The target is cystathionine beta-lyase from the Terrabacteria group: MTLDPFDSWLLLRSLKTLAVRMERHTSNAKYVAACLKKLPQVQKVLYPGVGGMISFYLQNMDQVDRLFKHLKIISFAESLGGVESLLTIPSLQTHSDMAKEDRLKLGITDELLRLSTGLENPEDLANDLTQALGD

The starting nanobody, numbered sequentially along its chain: QVQLVESGGGLVQAGGSLRLSCAASGFTSIVWRMEWYRQAPGKEREGVAKIYMIGHGTRYADSVKGRFTISRDNAKNTVYLQMNSLKPEDTAVYYCNVFALEPGRGGYDYWGQGTQVTVSA

Computed backbone of the complex, before any changes:
């Protein structure tokens, strides 16, 4: 298959744009993950070192309540994706009738959250999480 | 339209029992938690008992542990508060609260109108 010069140019430009967005998602996620690790309300942070996806555990359900009540930039979502930062609750998404013991074997506790970091200013994202959890 | 309707309040003698109900309707969002609060005259509103939709957790204020039991009927979208061994200091307006998660937004509290519980000495 042979692409004409215009189609080849469009493809190369699209690939460059994707790479820049992925770098920004990764740099934002690294920053936010590091900030989350410093918060006493956060029990544990799981971040693979690349991409925009951060999993973290809060200390208890009261902290989950506070987070969703007070977040201003980051929104609740049933699914992840896009340029905006979204927060999901894995224990709600599927297998809600799964036995608690089975969910725990998979590490899906009630305090587990998953953040898809968007392209916002990473300091704003970290500050949103910090203020939502409070002291 | 979201509605929370409490029932089951009334006048009872100390040592007696009451069962409060809170029927929730009109929710299109995800109900995360249902809770009972109470407010006595001249006092601030305080949490009494809560139940989470997932995790099957319940929590109670220290003042009611062992006397009150919260439960939920998911089929009826109703939460119950069984109040036993009632004391005059339990006299208050009892409020139903629902905390719901709205996709694309966040978490929101919804409140019922309250039901009066009066415990005579």
């Amino acid at each position: 298959m042979t692409l004409d010069p215009f189609d080849s140019w469009l493809l190369l430009r699209s690939l460059k744009t994707l790479a820049v967005r992925m770098e920004r998602h990764t740099s934002n996620a690294k920053y936010v993950a590091a900030c989350l690790k410093k918060l006493p309300q956060v029990q544990k942070v799981l971040y693979p070192g690349v991409g925009g996806m951060i999993s973290f555990y809060l200390q208890n359900m009261d902290q989950v309540d506070r987070l969703f009540k007070h977040l201003k930039i980051i929104s609740f979502a049933e699914s992840l994706g896009g340029v905006e930062s979204l927060l999901t609750i894995p224990s709600l998404q599927t297998h809600s009738d799964m036995a608690k013991e089975d969910r725990l074997k998979l590490g899906i506790t009630d305090e587990l959250l998953r953040l898809s970091t968007g392209l916002e200013n990473p300091e704003d994202l970290a500050n949103d999480l910090t203020q939502a959890l409070g002291d | 339209q979201v509605q929370l309707v409490e029932s089951g309040g009334g006048l009872v003698q100390a040592g007696g029992s009451l069962r409060l109900s809170c029927a929730a309707s009109g929710f299109t969002s995800i109900v995360w938690r249902m809770e009972w609060y109470r407010q006595a005259p001249g006092k601030e509103r305080e949490g009494v008992a809560k139940i989470y939709m997932i995790g099957h957790g319940t929590r109670y204020a220290d003042s009611v542990k062992g006397r009150f039991t919260i439960s939920r009927d998911n089929a009826k979208n109703t939460v119950y508060l069984q109040m036993n061994s009632l004391k005059p200091e339990d006299t208050a307006v009892y409020y139903c609260n629902v905390f719901a998660l709205e996709p694309g937004r966040g978490g929101y509290d919804y409140w019922g109108q309250g039901t009066q519980v009066t415990v005579s000495a």

Nothing here has been made or measured; all structures and binding effects are predictions.

Q: Is binding lost with G to R at position 55 and L to P at position 101 of the binder?

A: Yes, predicted binding declines sharply. In CDR2, G55 only grazes target K100 and D110, while L101 in CDR3 rests against target F68 and F76. The variant cannot be placed reliably. Proline may distort CDR3, but either replacement could be responsible. The starting design remains the current lead.

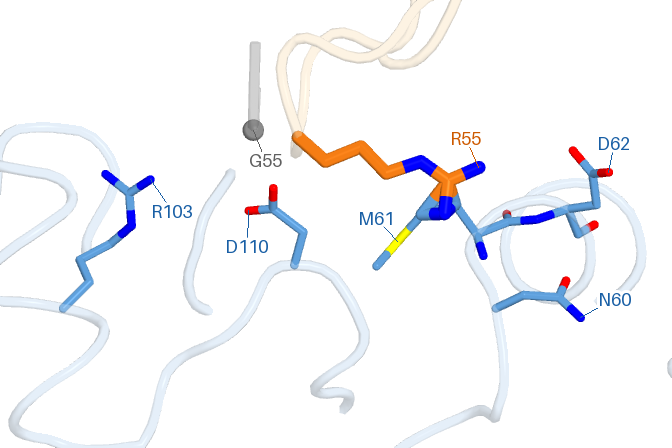
G to R at position 55 near target M61, D62 and D110, with the old residue gray, the new one orange and the target's residues blue. Here and below, any dashes link polar atoms that lie close in one sampled model; only those that persist from model to model count as bonds in the text.

Q: Can I use G to K at position 55 and R to I at position 105 without losing binding?

A: No, binding is expected to drop. K55 reaches target M61, hydrogen-bonds to S91 and forms a salt bridge with D110, while I105 keeps arginine's backbone bond to target F76. However, binder Y52 loses its hydrogen bond to target D62, and contacts around D65 shift. These disturbances may outweigh the gains.

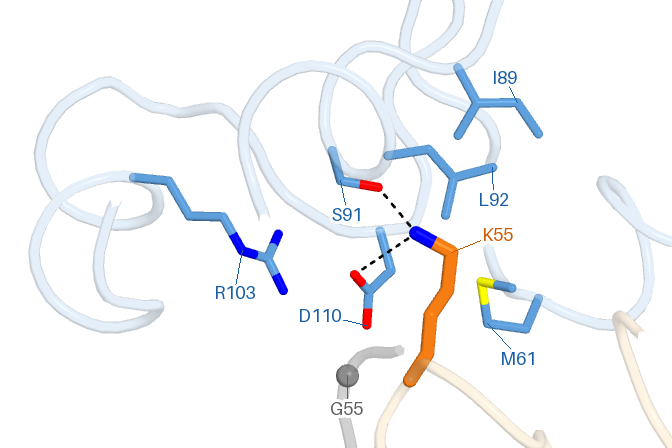
G to K at position 55, with target M61, S91 and D110.

Q: Should F to Y at position 99 plus P to K at position 103 count as a gain in binding?

A: No, the pair is predicted to lose binding. In CDR3, Y99 adds a hydrogen bond to the backbone of target K69 but gives up phenylalanine's contact with F68. K103 merely brushes target F76, where proline lies against both F76 and E78. Poorer packing on the target's aromatic rings is a plausible cause.

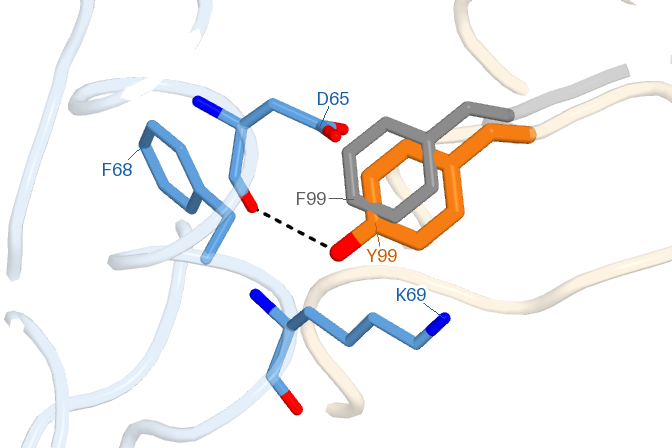
F to Y at position 99, with target D65, F68 and K69.

Q: Do R to L at position 105 and G to M at position 107 make this a weaker binder?

A: Yes, much weaker in the prediction. In the current lead, these CDR3 residues bond backbone to backbone with target F76 and F68, respectively. The variant has no trustworthy pose to inspect, though position 107 may need glycine's small size or flexibility.

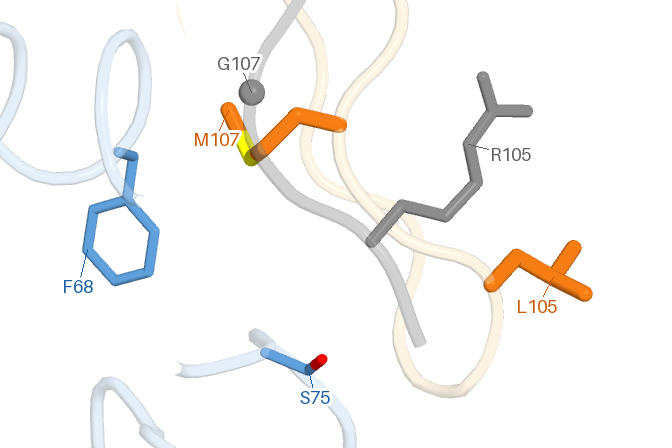
R to L at position 105 and G to M at position 107, with target F68 and S75.

Q: Is the effect on affinity of G to L at position 104 and D to S at position 109 positive, negative or null?

A: Negative, as computed. Binder G104 shares a backbone hydrogen bond with target F76, and binder D109 pairs with the positive charge of target K69. Serine cannot supply that salt bridge, and leucine may strain the loop, but the new pose is too uncertain to tell which matters.

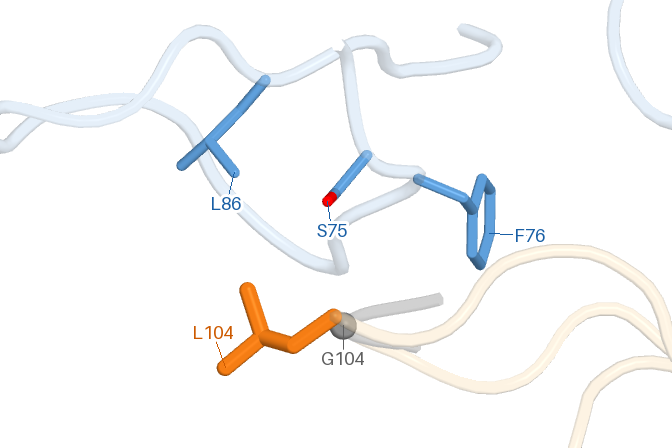
G to L at position 104, with target S75, F76 and L86.

Q: Is binding lost with L to I at position 101?

A: Yes, modelled binding declines. Isoleucine still touches target F68 and F76, but binder P103 loses its packing against F76, and R105 loses its backbone bond there. Branching closer to the backbone probably nudges the rest of CDR3 out of place, so even a conservative replacement can carry a cost.

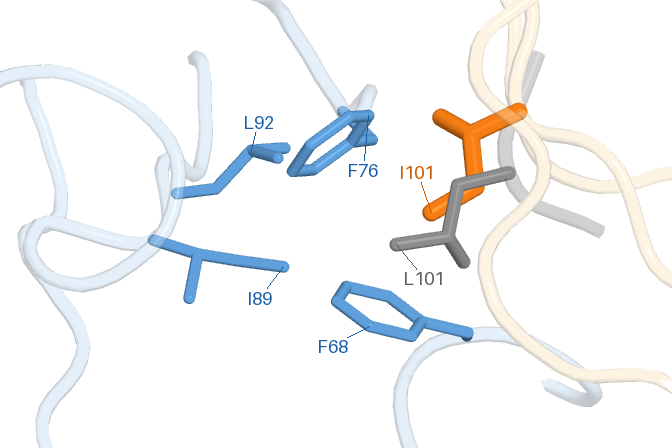
L to I at position 101, with target F68, F76, I89 and L92.

Q: Can I make K to R at position 50 and M to Y at position 53 without worrying about binding?

A: Yes, binding is predicted to improve. R50 preserves lysine's salt bridge to target D62. M53 has no lasting contact, whereas Y53 settles against target L92, a hydrophobic partner suited to its ring. Binder I54 leaves L92, Y52 loses its bond to target D62, and R33 stops packing against target D65. The tyrosine may explain the net gain, but this trial does not separate the two CDR2 replacements. Both carry forward in the current lead.

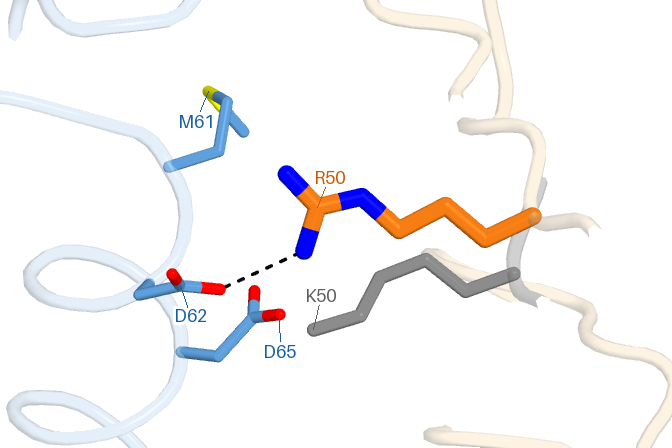
K to R at position 50, with target M61, D62 and D65.

Q: Should I to S at position 54 with P to G at position 103 be considered a gain-of-binding variant?

A: No, it loses predicted binding. I54 leans on target R103 and D110, and serine trades that packing for a hydrogen bond to D110. G103 keeps little of proline's contact with target F76, and the backbone bond from binder R105 disappears. A looser CDR3 could be the cause.

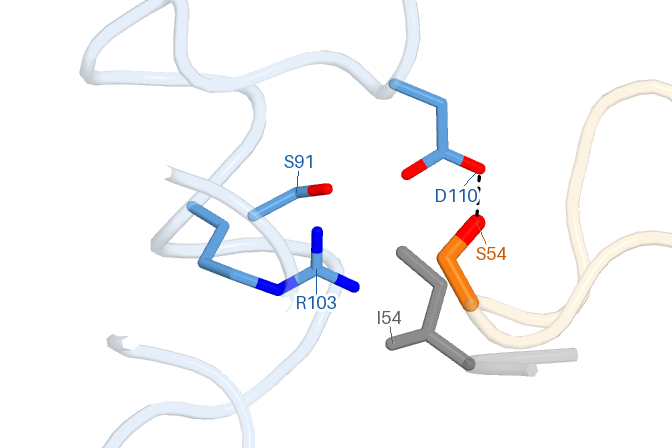
I to S at position 54, with target S91, R103 and D110.

Q: Does F to D at position 99 weaken the binder?

A: Yes, it is predicted to be far weaker. In the current lead, F99 nestles among target D65, F68 and K69. No dependable pose emerges for the variant, but aspartate removes the ring and would put a negative charge near target D65, both likely penalties.

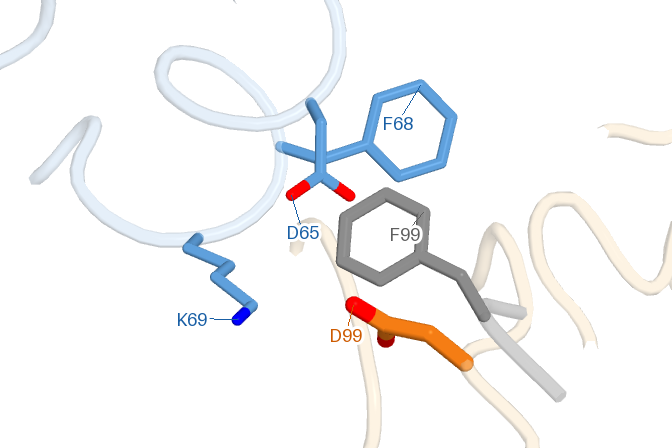
F to D at position 99, with target D65, F68 and K69.

Q: Do F to H at position 99 and L to M at position 101 have a positive, negative or null effect on affinity?

A: The computed effect is strongly negative. M101 retains target F68 and F76 and adds L92, but H99 holds none of phenylalanine's contacts. The backbone bonds from binder R105 and G107 vanish, along with the salt bridge from D109, and binder R33 ends up near the like-charged target K69. This suggests that F99 helps anchor the whole loop, although methionine may share the blame.

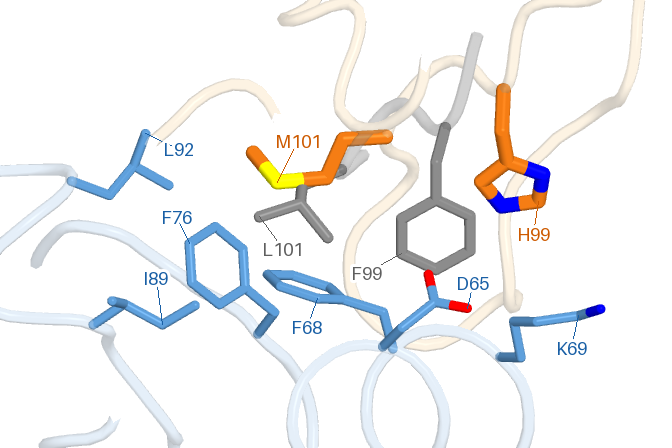
F to H at position 99 and L to M at position 101, with target F68, K69, F76 and L92.

Q: Is binding lost with R to F at position 50 and L to V at position 101?

A: Yes, predicted binding falls steeply. Phenylalanine cannot replace arginine's salt bridge to target D62, and valine has less reach than leucine toward target F68 and F76. Either could matter, but the variant's placement is too unsure to say.

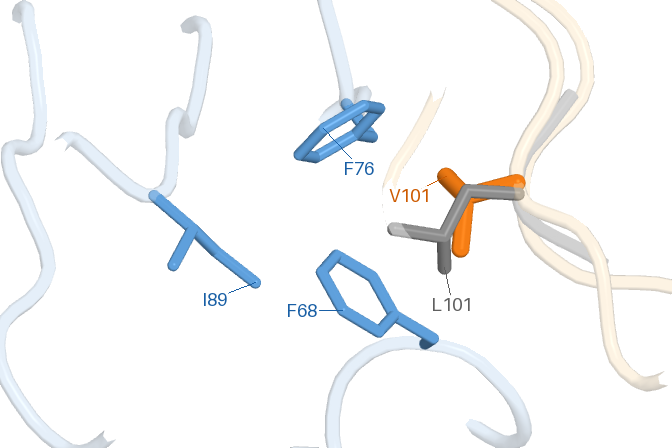
L to V at position 101, with target F68, F76 and I89.

Q: Can I introduce I to P at position 54 and P to G at position 103 and keep binding intact?

A: No, a large drop is expected. P54 gives up isoleucine's contacts with target R103 and D110, and G103 hardly reaches target F76. Binder Y52 and R105 also lose hydrogen bonds, though H56 gains one to target D110. The same glycine costs less when paired with S54, which suggests that proline fits CDR2 poorly.

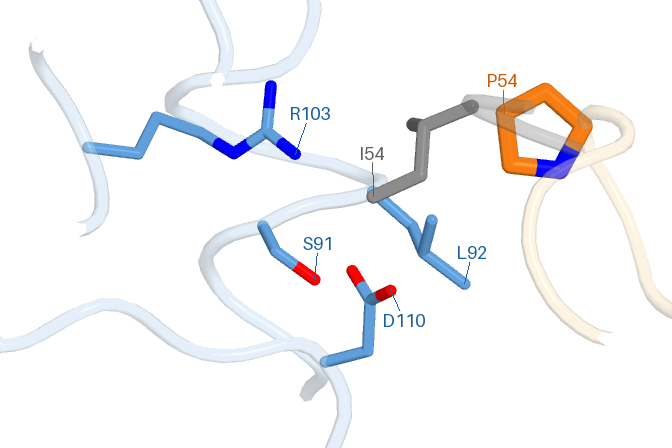
I to P at position 54, with target S91, L92, R103 and D110.

Q: Should I to T at position 54 be considered a gain-of-binding replacement?

A: Yes, it gains predicted binding and joins the current lead. Where isoleucine rests against target R103 and D110, threonine touches S91 and D110 and hydrogen-bonds to the latter. It seems to suit this polar patch by offering a hydroxyl, as serine does, while keeping a methyl group for packing.

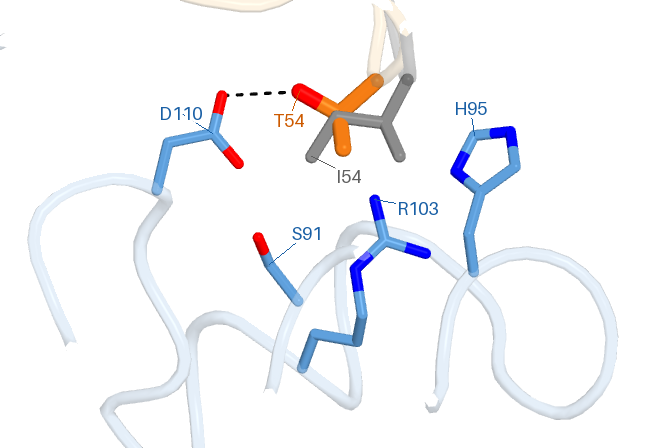
I to T at position 54, with target S91, H95, R103 and D110.

Q: Do I to P at position 30 and G to V at position 104 make a weaker binder?

A: Yes, weaker as modelled. In CDR1, P30 keeps isoleucine's contact with target L92. V104, however, loses glycine's backbone hydrogen bonds to target S75 and F76. Binder Y53, H56 and P103 also shed contacts, while W32 gains one with target L92. Together with the earlier leucine trial, this hints that position 104 needs glycine, though neither trial isolates it.

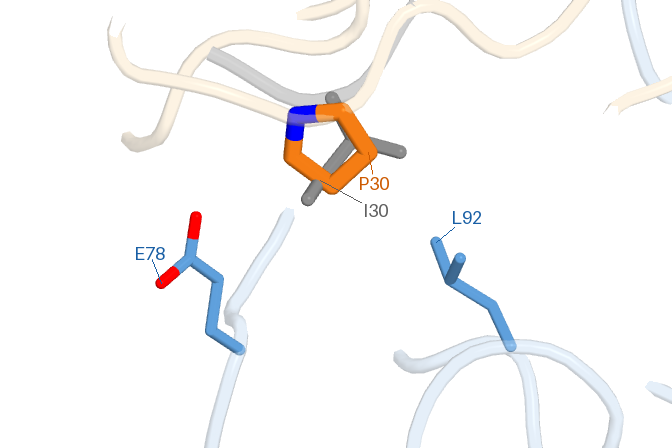
I to P at position 30, with target E78 and L92.

Q: Is the effect of G to P at position 107 on affinity positive, negative or null?

A: Strongly negative, by prediction. G107 bonds to the backbone of target F68, while proline makes no stable contact. Binder W32 and R33 gain packing, but I30, Y52 and Y53 lose interactions. Proline lacks a backbone NH and restricts the chain's shape, so it probably disrupts the pairing and shifts how the nanobody sits.

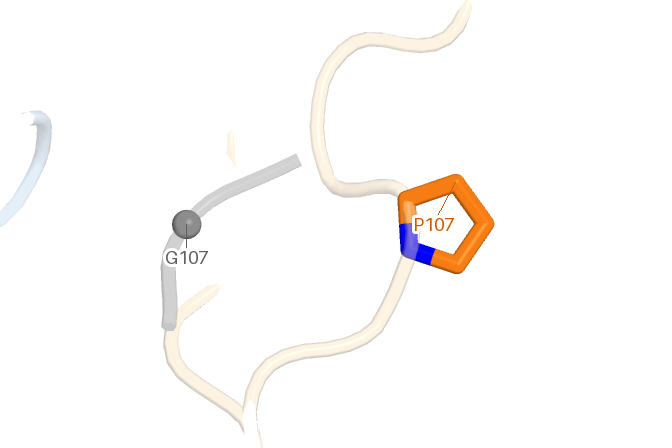
G to P at position 107, with the old binder laid onto the new pose and no target residue close enough to draw.

The best design overall carries K to R at position 50, M to Y at position 53 and I to T at position 54. It is predicted to bind far better than the start, with a confidently modelled interface.

Its sequence is: QVQLVESGGGLVQAGGSLRLSCAASGFTSIVWRMEWYRQAPGKEREGVARIYYTGHGTRYADSVKGRFTISRDNAKNTVYLQMNSLKPEDTAVYYCNVFALEPGRGGYDYWGQGTQVTVSA

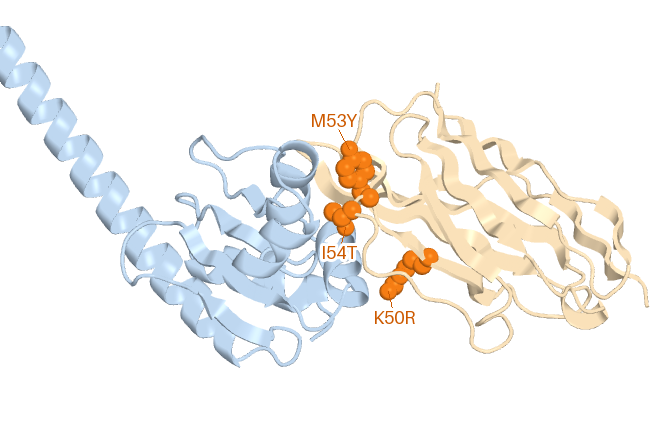
The whole final complex, with the target pale blue, the binder pale orange and side chains that differ from the start as orange spheres.

For this target, the predictions favor a CDR3 that covers target F68 and F76 with hydrophobic side chains: phenylalanine at 99, leucine at 101 and proline at 103. Binder G104, R105 and G107 hold the same region through their backbones, and D109 complements target K69. In CDR1, I30 and W32 add nonpolar contact with target L92, M61 and I89.

They also favor positive charge facing the target's acids, with binder R50 and R59 at target D62, and R33 at target D65, where binder W32 and Y52 add hydrogen bonds. The predicted gains lie in CDR2: arginine at 50 together with an aromatic ring at 53 against target L92 and H95, and a small hydroxyl-bearing threonine at 54 beside target D110.

The predictions argue against aspartate at 99, isoleucine at 101 and proline at 107. Paired trials also caution against other replacements at 99, 101 and 103, bulk at 104 or 107, proline at 54, long positive side chains at 55 and removing the charge at 50. A new contact appears most useful when it leaves the backbone bonds of CDR3 in place.